# Designing a minibinder for a Prevotella DUF5675 protein

The target is a DUF5675 family protein from Prevotella, or possibly one domain of it. Its site spans loops, strands and a helix, and mixes nonpolar, polar and positively charged side chains.

Target sequence: MKTINITIRRVQSANESADSKMYISGRFVCDCSENVATALPVGSYHVVVDRCKQYGRKMLLVLADEDRKPCCASCKRVGEPSVNSRMPCVCPMIKPGNGVHLRSDGSIIVGERLVPGVLKQPVTTFNRLFARLKTAVERGARIVLNVEC

Starting 93-residue minibinder: METEVELKYTIKLEEIKIDPFNIYEYKNEDFDLEINETIKDGKAKYFIVITDKKGNLILADSEGVKITETEESITIEVSKKIIEENKKKYGIN

All structures and outcomes here are computed, not measured, so real binding may differ. Each trial makes one replacement in the current lead, the best design so far, and is compared with it.

## 1. Valine 49 to arginine

What happens when valine 49, on a binder strand, becomes arginine? The design comes out far behind in the prediction. Valine rests against the target's Asn98 and Val118, where a long, charged side chain probably fits poorly. That reading is tentative, because the arginine variant cannot be placed reliably.

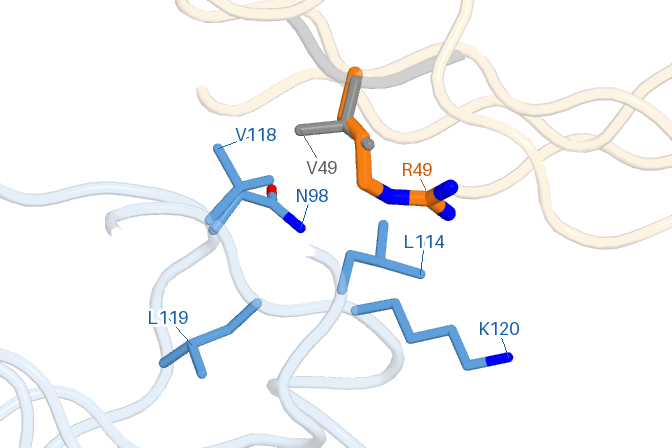
Valine 49 (gray) to arginine (orange), with target residues including Asn98, Val118 and Lys120 in blue. These views use one predicted model apiece and draw its polar contacts as dashes; the text follows the consensus of the predictions, so the two can differ.

## 2. Glycine 55 to serine

How does serine fare in place of loop residue glycine 55? It is predicted to weaken binding. Glycine grazes the target's Leu114, while serine makes no consistent contact. Binder Leu57 also loses target Val115, although binder Glu34 gains target Lys120. The loop may depend on glycine's backbone freedom.

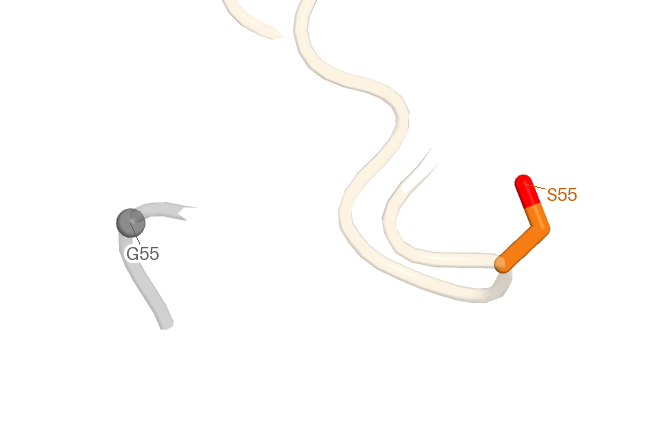
Glycine 55 to serine, with the old binder overlaid on the new pose and no target residue near enough to draw.

## 3. Phenylalanine 47 to alanine

What follows from changing strand residue phenylalanine 47 to alanine? Affinity is expected to fall. The ring lies against the target's Asn98, Gly99, His101, Leu102 and Val118, whereas alanine only brushes Asn98 and Leu102, presumably leaving a gap. Elsewhere, binder Phe21 gains target Val123, and binder Tyr90 loses target Asn15.

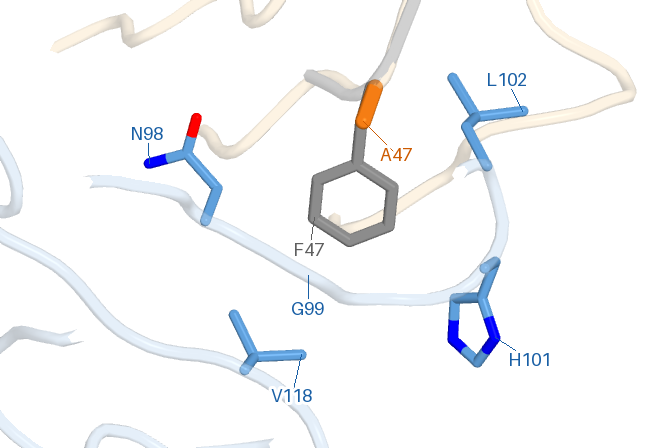
Phenylalanine 47 to alanine, beside target Asn98, Gly99, His101, Leu102 and Val118.

## 4. Serine 62 to aspartate

Does it matter if loop residue serine 62 becomes aspartate? The prediction hardly moves. Serine touches and hydrogen-bonds to the target's His101, while aspartate has no lasting contact, which suggests that this bond contributes little.

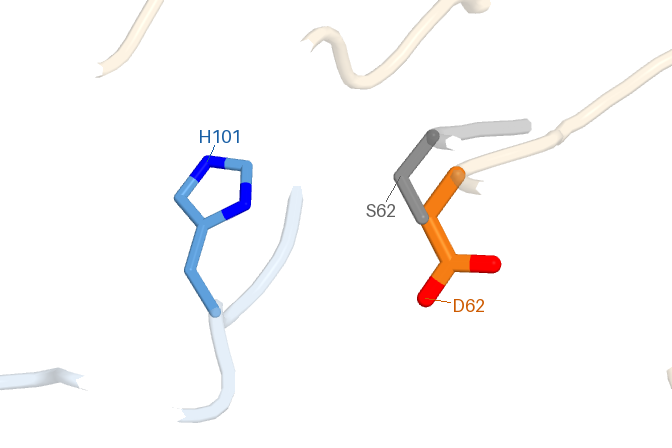
Serine 62 to aspartate, near target His101.

## 5. Isoleucine 23 to aspartate

And if strand residue isoleucine 23 becomes aspartate? This design is predicted to bind more weakly. Isoleucine covers the target's Pro96, Pro122 and Val123, but aspartate keeps only Val123. This nonpolar patch probably offers a carboxylate little in return for the water it sheds.

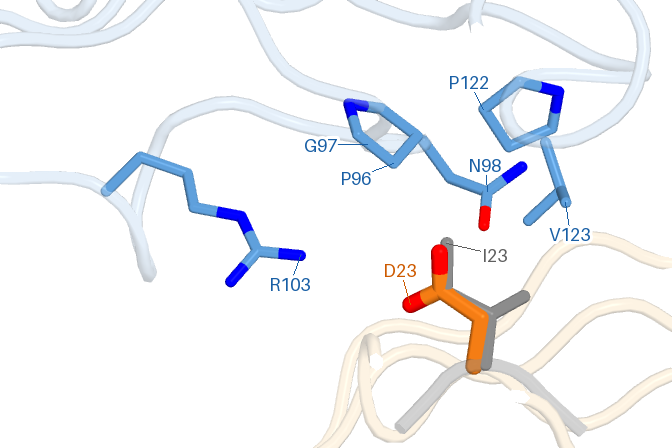
Isoleucine 23 to aspartate, with target residues including Pro96, Pro122 and Val123.

## 6. Lysine 89 to arginine

What does changing lysine 89 to arginine do in the binder's helix? The designs come out about level in the prediction. Both side chains are long and positive, and both lean on the target's Asn15.

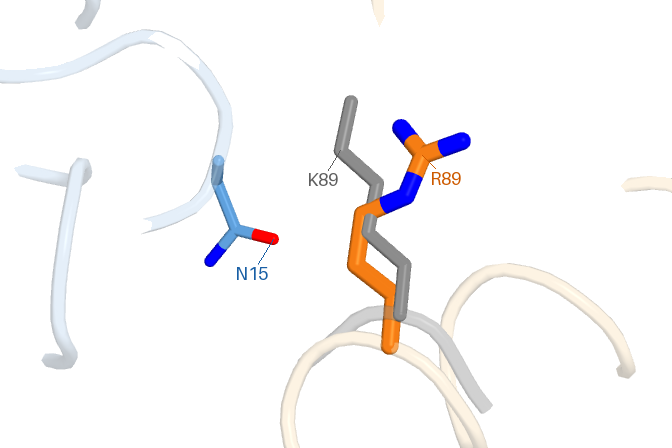
Lysine 89 to arginine, beside target Asn15.

## 7. Tyrosine 46 to phenylalanine

What if strand residue tyrosine 46 becomes phenylalanine? Expected affinity stays much the same. A faint contact with the target's Leu102 gives way to a faint one with His101, so the hydroxyl appears dispensable.

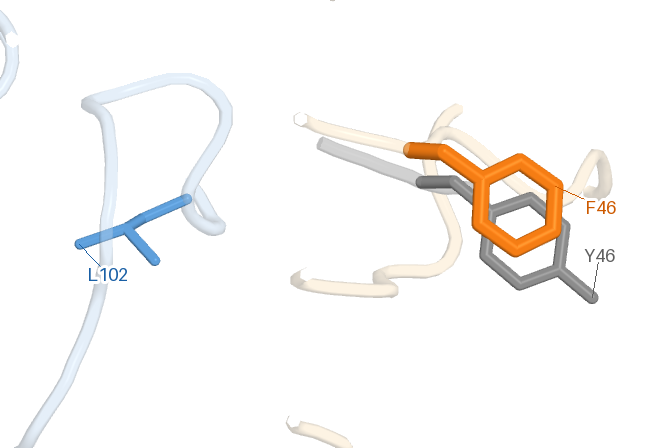
Tyrosine 46 to phenylalanine, near target Leu102.

## 8. Asparagine 36 to aspartate

How does aspartate fare in place of strand residue asparagine 36? It is predicted to strengthen binding, and this design succeeds the starting one as the current lead. Asparagine touches the target's Gly97 and Asn98, hydrogen-bonding to the latter's backbone and side chain. Aspartate keeps all but the side-chain bond and adds a salt bridge to target Arg103, the likely source of the gain. Binder Lys45 also comes to rest on target Leu102.

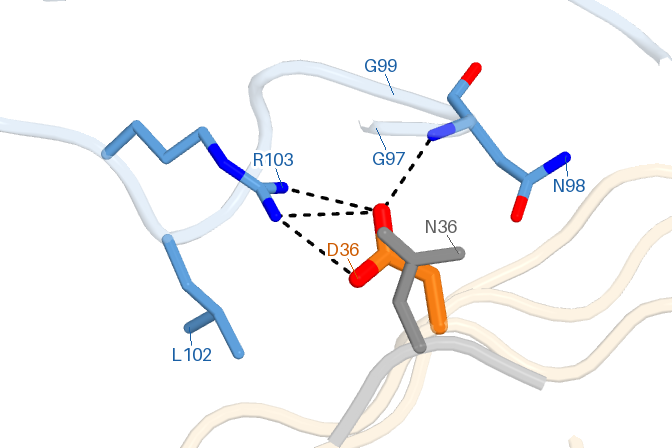
Asparagine 36 to aspartate, with target residues including Gly97, Asn98 and Arg103.

## 9. Aspartate 19 to serine

What happens when strand residue aspartate 19 becomes serine? The replacement is expected to enhance affinity, and it joins Asp36 in the current lead. Both residues touch the target's Val123, so the contacts do not explain the gain. Perhaps a small, neutral side chain is easier to accommodate beside valine.

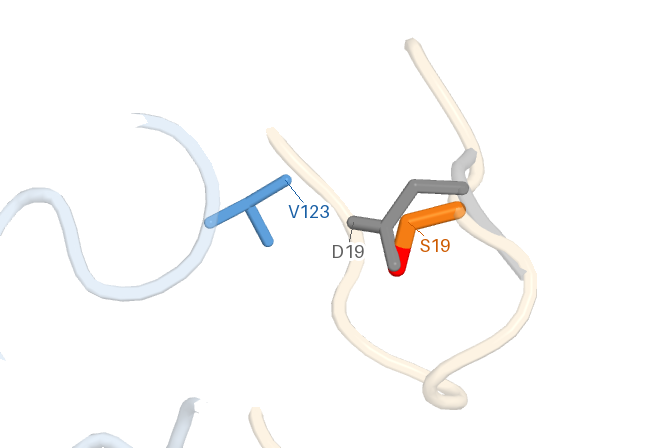
Aspartate 19 to serine, beside target Val123.

## 10. Isoleucine 35 to threonine

Does it matter if strand residue isoleucine 35 becomes threonine? The design comes out behind in the prediction. Either residue only skims the target's Asn98, leaving the loss unexplained by contacts. A smaller, more polar side chain might support the binder's own fold less well.

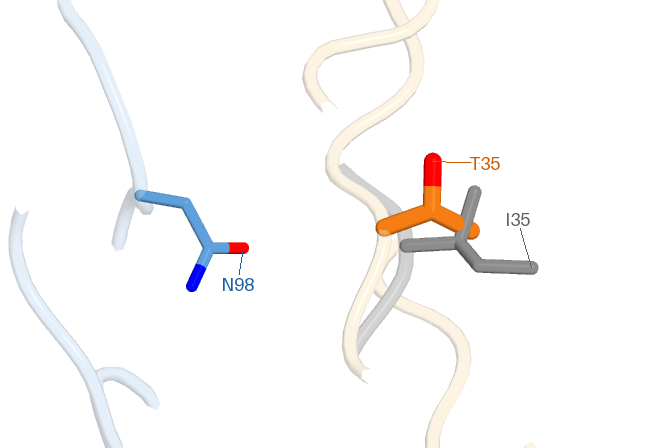
Isoleucine 35 to threonine, near target Asn98.

## 11. Phenylalanine 21 to arginine

What follows from changing loop residue phenylalanine 21 to arginine? Binding is predicted to weaken greatly. The ring nestles among the target's Tyr55, Arg57, Met59, Pro96, Val123 and Phe126. Arginine retains only Tyr55, adding a hydrogen bond to its backbone. A largely nonpolar pocket bordered by Arg57 seems a poor home for a positive charge.

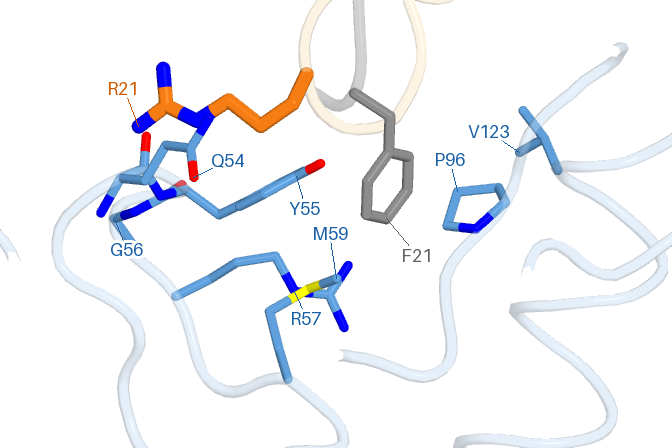
Phenylalanine 21 to arginine, with target residues including Tyr55, Arg57, Met59 and Pro96.

## 12. Lysine 45 to leucine

And if strand residue lysine 45 becomes leucine? Predicted binding is essentially unchanged, and lysine stays. Both meet the target's Leu102, where lysine's hydrocarbon stem may serve as well as leucine.

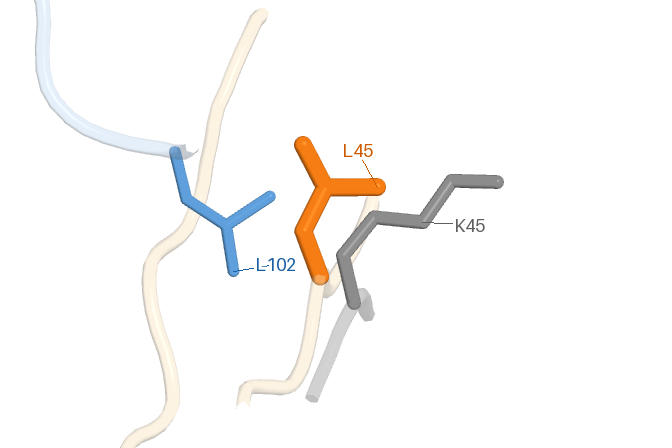
Lysine 45 to leucine, beside target Leu102.

## 13. Aspartate 36 to arginine

What does changing aspartate 36 to arginine do? It is expected to reduce affinity sharply. Aspartate's salt bridge to target Arg103 and its contacts with target Asn98 disappear. Arginine hydrogen-bonds to the target's Gly99 backbone and touches Arg103, but brings positive charge close to both that residue and target Lys95. Binder Ser19 also loses target Val123. Charge plausibly explains both this result and aspartate's advantage over asparagine.

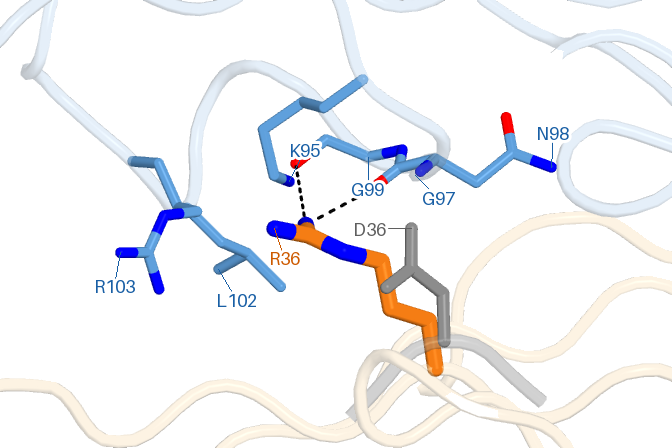
Aspartate 36 to arginine, with target residues including Lys95, Asn98, Gly99 and Arg103.

## 14. Lysine 40 to glutamate

How does glutamate fare in place of lysine 40, farther along that strand? It roughly ties in the prediction and is not kept. Lysine lies against the target's Leu102, whereas glutamate just reaches Arg103 without forming a salt bridge. Binder Asp36 gains a backbone hydrogen bond to target His101. Merely placing an opposite charge nearby seems insufficient.

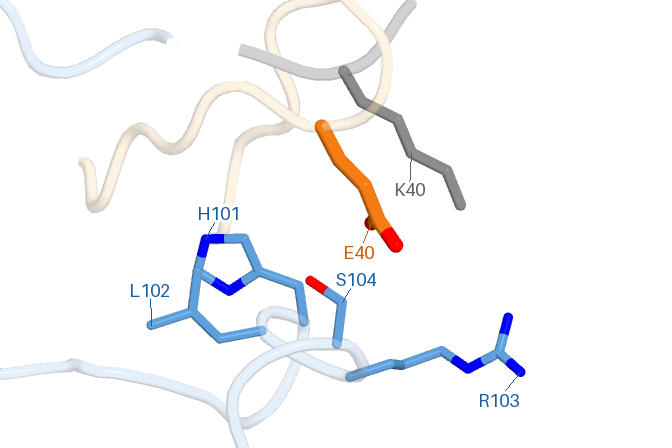
Lysine 40 to glutamate, near target His101, Leu102, Arg103 and Ser104.

## 15. Glutamate 34 to histidine

What if glutamate 34, on the same strand, becomes histidine? The design is predicted to bind more weakly. Glutamate hydrogen-bonds to the target's Asn98 and Gln121 backbone, and touches Lys120. Histidine merely rests against Asn98, its ring probably unable to match the carboxylate's bonding geometry. Binder Phe47 also loses target Val118, and binder Lys89 its backbone hydrogen bond to target Asn15.

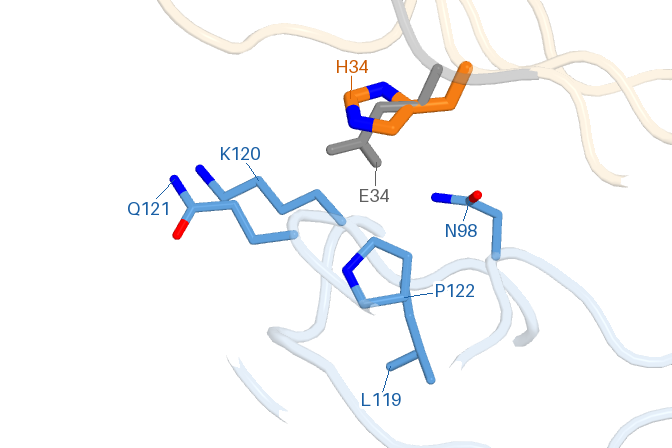
Glutamate 34 to histidine, with target residues including Asn98, Lys120 and Gln121.

## 16. Phenylalanine 21 to serine

What happens when phenylalanine 21 becomes serine? The replacement is predicted to weaken binding. Of the target pocket around the ring, serine reaches only Tyr55 and Pro96. New contacts from binder Pro20 to target Arg57, and a hydrogen bond from binder Lys40 to target Ser104, do not compensate. The loss is milder than with arginine, perhaps because serine underfills the pocket without adding charge.

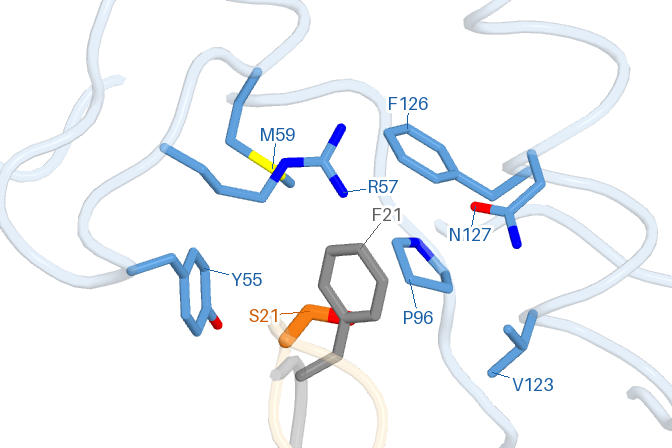
Phenylalanine 21 to serine, with target residues including Tyr55, Met59, Pro96 and Phe126.

## 17. Isoleucine 35 to leucine

Does it matter if isoleucine 35 becomes leucine? Expected affinity holds about steady, and isoleucine stays. Each makes only glancing contact with the target's Asn98. Alongside the threonine result, this suggests that nonpolar bulk matters more here than exact shape.

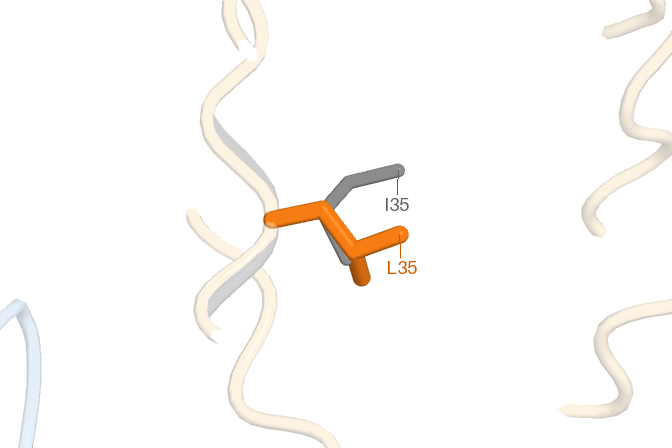
Isoleucine 35 to leucine, with no target residue near enough to draw.

## What this target wants from a binder

The best design carries asparagine 36 to aspartate and aspartate 19 to serine. It comes out far ahead of the start in the prediction, with a confidently modelled interface.

Final sequence: METEVELKYTIKLEEIKISPFNIYEYKNEDFDLEIDETIKDGKAKYFIVITDKKGNLILADSEGVKITETEESITIEVSKKIIEENKKKYGIN

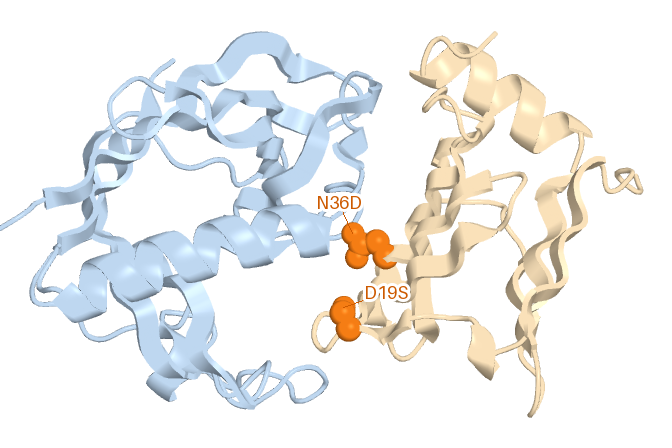
The final complex, with the target pale blue, the binder pale orange and the binder's changed side chains, Ser19 and Asp36, as orange spheres.

The predictions favor nonpolar anchors on the binder: phenylalanine at 21 in the target pocket around Met59, Pro96 and Phe126, isoleucine at 23 over target Pro96, Pro122 and Val123, and phenylalanine at 47 with valine at 49 against target Asn98 and Val118.

Among polar residues, they favor glutamate at 34 for hydrogen bonds to target Asn98 and Gln121, aspartate at 36 facing target Arg103, and small, neutral serine at 19 beside target Val123. Glycine at 55 and a bulky nonpolar residue at 35 are also preferred, possibly for the binder's own structure. Binder positions 40, 45, 46, 62 and 89 tolerate the replacements tried.

The predictions weigh against shrinking the aromatic anchors, putting charge on the nonpolar patches, or setting a positive side chain close to the target's Lys95 and Arg103.